Designing a minibinder against a DUF503 protein

The target is a DUF503 domain-containing protein from a Chloroflexota bacterium. Its binding site lies mainly on beta strands, with a helix and loops also contributing. All structures and binding effects described here are predictions, and none has been measured.

Target sequence: MHIAAAQVSLHIHASSSLKDKRRVVHSVVSKLRNKHSVSAAEVGANDSWRSAKIGISIVSGDMRTADQILERALAFVEQAAPEAEVVGVETDAWTFDDV

Starting design, a minibinder of 94 residues: DDEEEILSENEARLVIAMMVAVLMMLFPEDLGEDGEYPPDVEDEVKEFAAILMKKIASMSKKEAKKLFKELLKKAKKSGDVEEALENMKEILLQ

Co-folded model of the target and the binder:
């Protein structure tokens, strides 16, 4: 079992409310899930309406496949939200034999 | 060496994302057609994520991997995502 994950930090420069932030984040998350077949969700307890963090993850039996899907998803996020700027990306991958 | 260091907040969030992906892989029948949990299940996932975050925030990566493997074994023995969340929370809240 191979698990690849990323956390993407966004600055949402046009946001004027929590409602604006939720709209932008939901749009990015929905596109990730529909177009890239990844698990995606907003993460963290940040109440700022100008910043958000999105967790992205994929589970595969093949490490190359997991890494390629994650890489494509990250490239997509950079162009999917014209209202938002990617200001940070952290990634990791774990492998568990026979669980 | 970095596996002996205490997880950063960002690293801990990556662990959360990994566990959520595992739950979706193990229990695909609990997801809607759009790949989202129903709202009541999503709330339970968020509660679990908060408990897991609190537990691992003071752990090394090596310790978090051991805990993750234990949680994964519990989830695989569960019948659905709600049972898995309950069983894993029991381990975390000991």
């Amino acid at each position: 079992m191979h698990i690849a994950a990323a956390q993407v930090s966004l600055h949402i420069h046009a946001s004027s409310s929590l409602k604006d932030k939720r709209r932008v984040v939901h749009s990015v998350v929905s596109k990730l899930r529909n177009k890239h077949s990844v698990s995606a969700a907003e993460v963290g307890a940040n109440d700022s309406w100008r910043s958000a963090k999105i967790g992205i993850s994929i589970v595969s039996g093949d490490m190359r496949t997991a890494d390629q899907i994650l890489e494509r998803a990250l490239a997509f996020v950079e162009q999917a939200a014209p209202e938002a700027e990617v200001v940070g990306v952290e990634t990791d991958a774990w492998t568990f034999d026979d669980v | 060496d970095d596996e002996e260091e205490i997880l950063s907040e960002n690293e801990a969030r990556l662990v959360i994302a990994m566990m959520v992906a595992v739950l979706m892989m193990l229990f695909p029948e609990d997801l809607g057609e759009d790949g989202e949990y129903p709202p009541d299940v999503e709330d339970e996932v968020k509660e679990f994520a908060a408990i897991l975050m609190k537990k691992i925030a003071s752990m090394s990566k090596k310790e978090a991997k051991k805990l993750f493997k234990e949680l994964l074994k519990k989830a695989k023995k569960s019948g659905d995502v709600e049972e898995a969340l309950e069983n894993m929370k029991e381990i975390l809240l000991q």

The binder lays helix 1 across the strands, with L14 against target A5, A6, Q7, E90 and T91, and M18 against target I3, A5, D92, A93 and W94. Helix 3 covers target W94, F96 and V99, while binder loop residue E36 forms a salt bridge with target R33. Every edit is to the binder, and each mutant is made from, and compared with, the best design so far.

1. M18L/E36Q is expected to reduce affinity sharply. The mutant cannot be placed reliably on the target, so its contacts are unknown. Branched leucine may fit poorly where flexible methionine lies between target I3, A5 and W94, and glutamine lacks the charge that pairs with target R33. The two effects cannot be separated here.

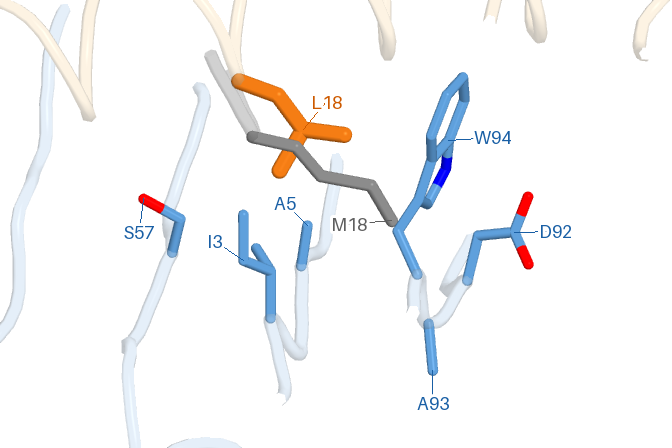
Close-up of M18L near target I3, A5, D92, A93 and W94, with the old side chain gray, the new one orange and target residues blue. These views use one predicted model apiece and draw its polar contacts as dashes; the text goes by what most predictions agree on, which may be fewer bonds.

2. K65F is expected to hurt badly. The original lysine in helix 3 rests against target W94, and with phenylalanine no dependable binding mode emerges. An aromatic partner for tryptophan sounds attractive, but the position may depend on lysine's long, flexible chain or its charge.

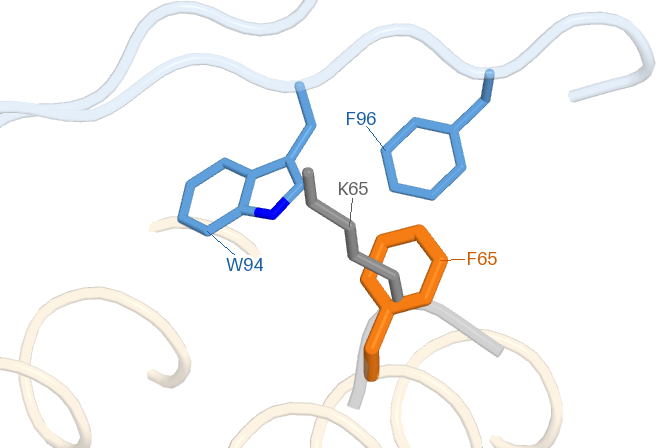
K65F is shown with target W94 and F96.

3. A large loss of affinity is expected from A64E. This helix 3 alanine only grazes target W94, and the mutant's placement is uncertain. A larger, charged side chain may crowd the interface or disturb the binder's own packing, so little contact does not imply freedom to change.

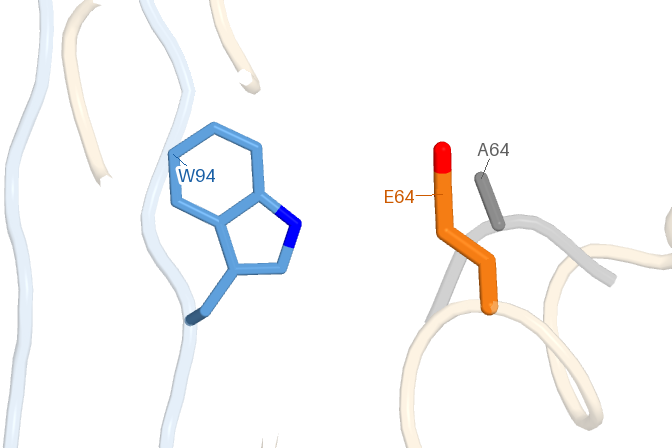
A64E is shown beside target W94.

4. D34T is expected to make little difference. The loop aspartate lightly brushes target R33 and N34, and threonine brushes only R33. Neither seems to contribute much, and the edit is not kept.

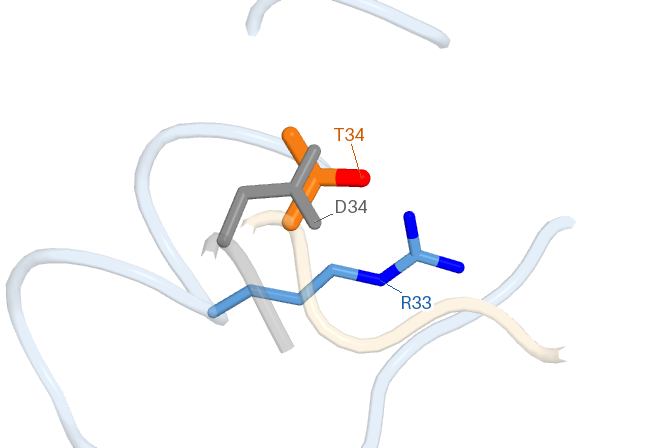
D34T is shown beside target R33.

5. L14E is expected to reduce affinity greatly. Leucine lies on the strands at target A5, A6, Q7, E90 and T91, whereas the mutant has no trustworthy bound structure. Glutamate would probably pay for both burying a charge and approaching the negative target E90.

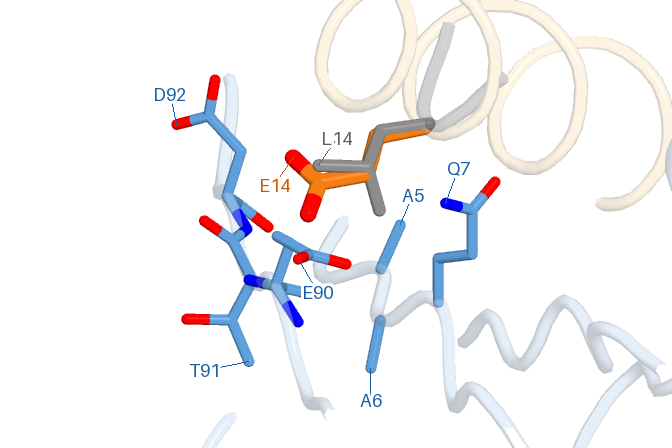
L14E, laid onto the earlier design's pose, is shown with target A5, A6, Q7, E90, T91 and D92.

6. K69W is expected to hurt. Lysine touches target F96 and V99, while tryptophan keeps F96 and trades V99 for D98. Binder K76 also loses its hydrogen bond to the target V99 backbone, although binder E36 gains one to target H26. The bulky ring may loosen the hold of helix 3 on the target's tail.

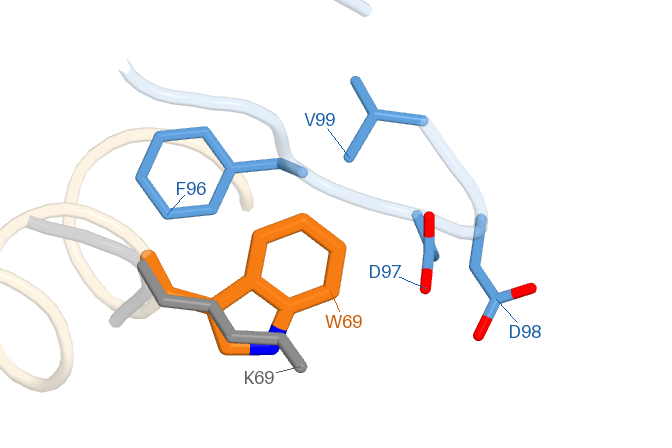
K69W is shown with target F96, D97, D98 and V99.

7. With V15I/M25N, predicted affinity stays about the same. Isoleucine meets target W94 as valine does. Asparagine retains methionine's contact with target V59 but not with M1, and binder K65 picks up target F96. The pair appears tolerated, but it is not carried forward.

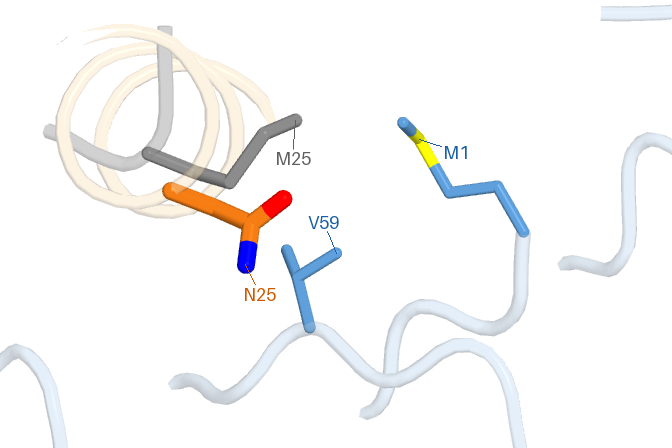
M25N is shown with target M1 and V59.

8. L14M/A17K is expected to hurt severely, and no credible complex is obtained. Binder A17 sits close enough to the strands for a backbone hydrogen bond with target S57, so lysine may have no room there. Methionine could also upset the packing around target A5 and Q7, which leaves the cause unresolved.

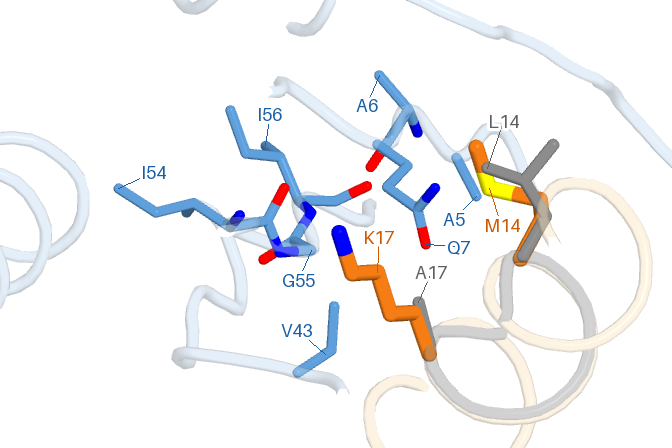
L14M/A17K, laid onto the earlier design's pose, is shown with target A5, A6, Q7, V43, I54, G55 and I56.

9. E36I is expected to leave affinity essentially unchanged. The salt bridge to target R33 gives way to packing against target H26 and S30. Binder A17 and K61 gain contact with target G55 and W94, respectively, while binder V22 and M25 lose target I3 and M1. The salt bridge looks replaceable, and the starting design remains the best design so far.

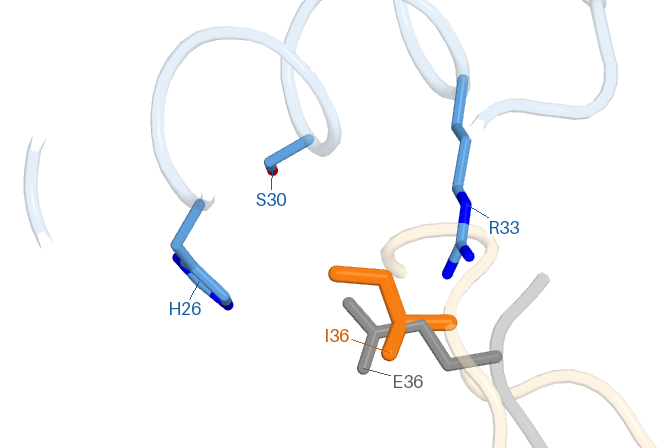
E36I is shown with target H26, S30 and R33.

10. L14I/V20R is expected to enhance affinity greatly. Isoleucine keeps target Q7, E90 and T91 but releases A5 and A6. Where valine only skims target S39, arginine reaches target A41, despite the nearby positive charge of target R33. Binder A17, A21 and M24 gain contact with target G55, I58 and V38, respectively, suggesting that helix 1 seats better. Neither edit can be credited alone, and both are carried forward.

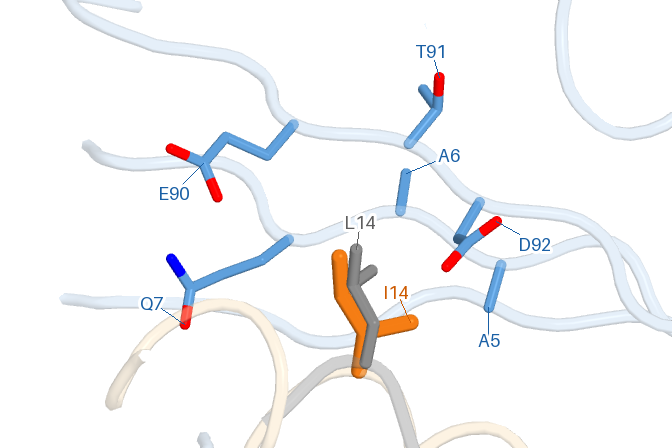
L14I is shown with target A5, A6, Q7, E90, T91 and D92.

11. R13I is expected to help. Arginine contacts target Q7, V43 and K53, bringing like charges together, while isoleucine keeps Q7 and V43 without the charge. Target K53 now forms a salt bridge with binder E9 and a hydrogen bond with binder N10, and binder I14 reaches target D92. Relief of repulsion is a likely explanation, and the edit is kept.

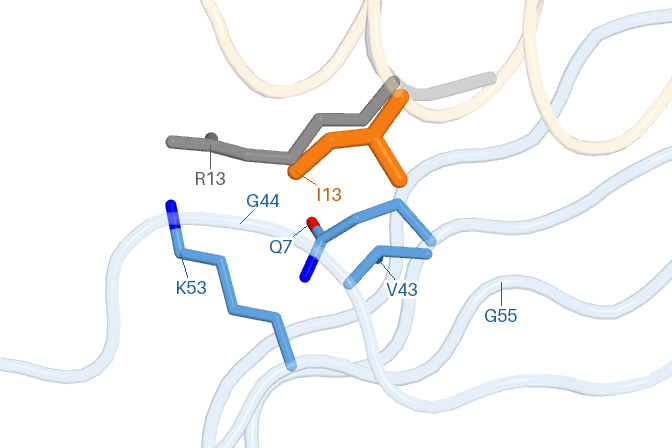
R13I is shown with target Q7, V43, G44, K53 and G55.

12. E36D/F68Y is expected to reduce affinity substantially. Aspartate preserves the salt bridge to target R33 but loses glutamate's packing there and its hydrogen bond to target S30. Tyrosine touches target I3, W94 and F96 just as phenylalanine does. Farther away, binder E9 loses target K53 and binder N10 loses target Q7. A hydroxyl may be unwelcome in the nonpolar patch, but the contacts do not settle which edit is responsible.

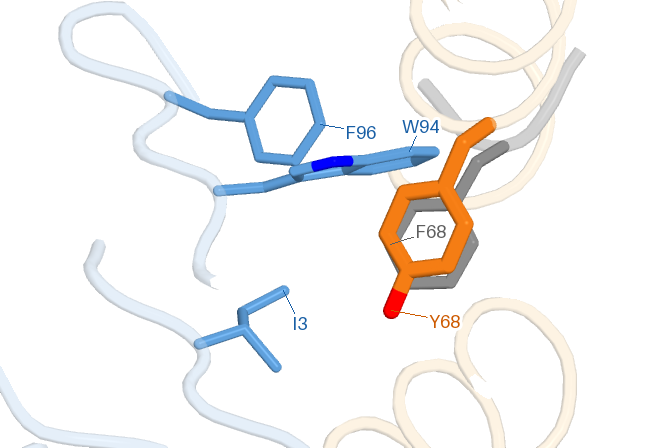
F68Y is shown with target I3, W94 and F96.

13. I14L/A21S is expected to hurt. Leucine regains target A5 and gives up D92, while serine keeps alanine's contacts with target S57 and I58 and adds a hydrogen bond to S57. However, binder A17 loses its backbone hydrogen bond with that same residue, and binder E9 loses its salt bridge to target K53. Either edit might shift helix 1, so an added hydrogen bond need not bring a net gain.

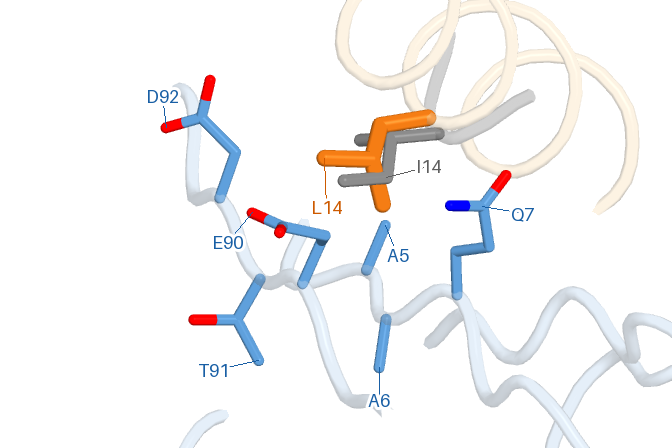
I14L is shown with target A5, A6, Q7, E90, T91 and D92.

14. Almost no change in affinity is expected from E36A. Alanine gives up the hydrogen bond to target S30 and the salt bridge to target R33, which it scarcely reaches, and binder I14 loses target D92. As with E36I, the loop's polar contacts seem dispensable, perhaps because water competes for them. The edit is not kept.

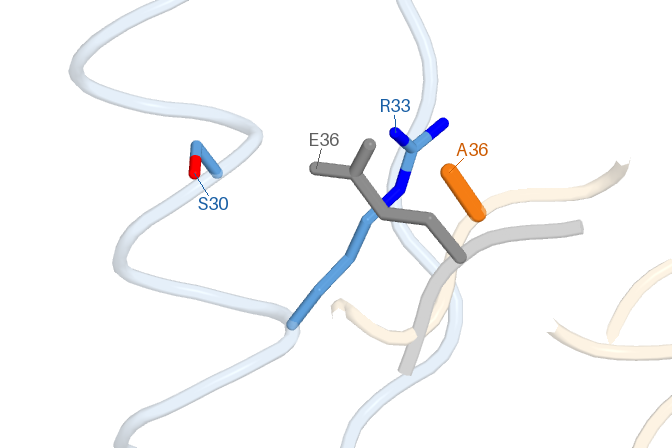
E36A is shown with target S30 and R33.

15. K65S/K76F is expected to hurt a great deal. The lysines rest on target W94 and V99, respectively, and without them the binder has no convincing placement. Together with K65F, this hints that lysine matters at position 65, though K76F may contribute.

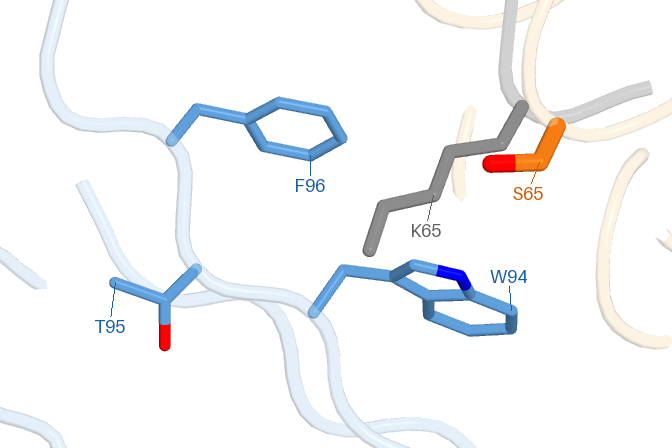
K65S is shown with target W94, T95 and F96.

16. I13N is expected to enhance affinity. Isoleucine simply leans on target Q7 and V43, whereas asparagine keeps V43 and hydrogen bonds to target Q7 and the G44 backbone. These bonds seem to outweigh the loss of binder E9's salt bridge to target K53 and of binder I14's contacts with target A6 and D92. This mutant becomes the best design so far.

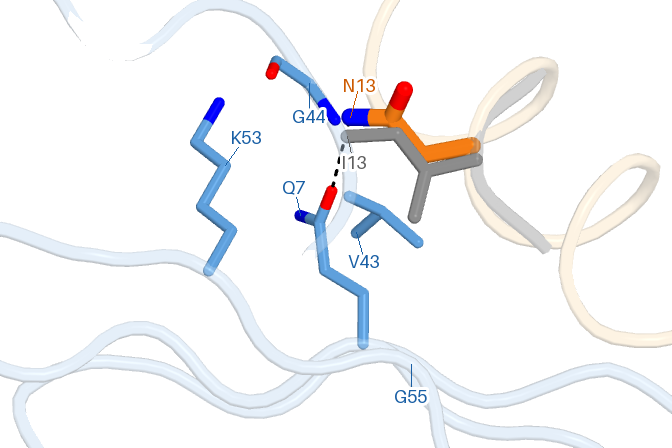
I13N is shown with target Q7, V43, G44, K53 and G55.

17. M24E/E42G is expected to be roughly neutral. Methionine contacts target V38 and S39, while glutamate keeps only S39 and hydrogen bonds to it. Binder A17 loses its backbone bond with target S57, and binder A21 loses target I58, so gains and losses may cancel. Position 42, in helix 2, makes no lasting contact with the target in either form. Neither edit is kept.

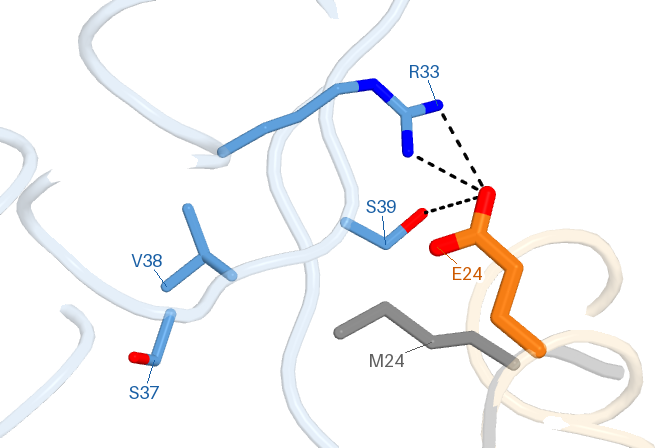
M24E is shown with target R33, S37, V38 and S39.

The best design overall is mutant 16, which carries R13N/L14I/V20R relative to the start. It is expected to bind far better than the starting design, and its interface is predicted with confidence.

Final sequence: DDEEEILSENEANIVIAMMRAVLMMLFPEDLGEDGEYPPDVEDEVKEFAAILMKKIASMSKKEAKKLFKELLKKAKKSGDVEEALENMKEILLQ

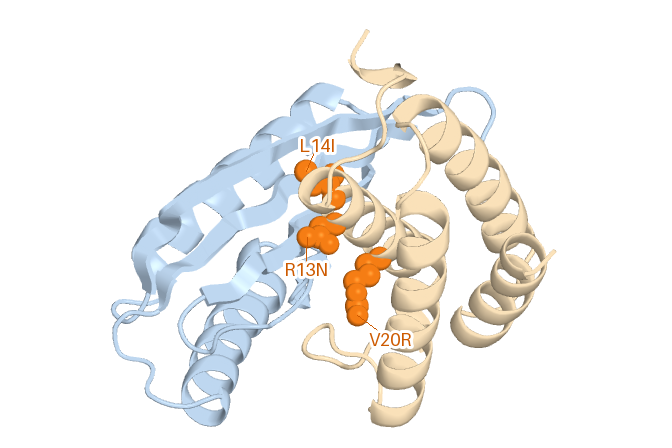
The whole final complex is shown with the target pale blue, the binder pale orange and the side chains that differ from the start as orange spheres.

For this target, the predictions favor a helix that lies closely on the strands, with polar residues at one end and a nonpolar middle. Binder N10 and N13 supply hydrogen bonds around target Q7. Position 13, near target K53, does better uncharged than as arginine, and best as asparagine among the residues tried. In the middle, the favored combination is binder I14 with R20, alongside methionine at 18 and small alanines at 17 and 21, although the evidence for these comes from paired edits.

On helix 3, the predictions favor keeping a small A64, lysines at 65 and 69 along target W94, F96 and V99, and probably phenylalanine at 68. They argue against glutamate at binder positions 14 and 64 and against the aromatic replacements tried at 65 and 69. Binder positions 15, 24, 25, 34 and 42 tolerate the edits tried without benefit, and the salt bridge from binder E36 to target R33 appears optional.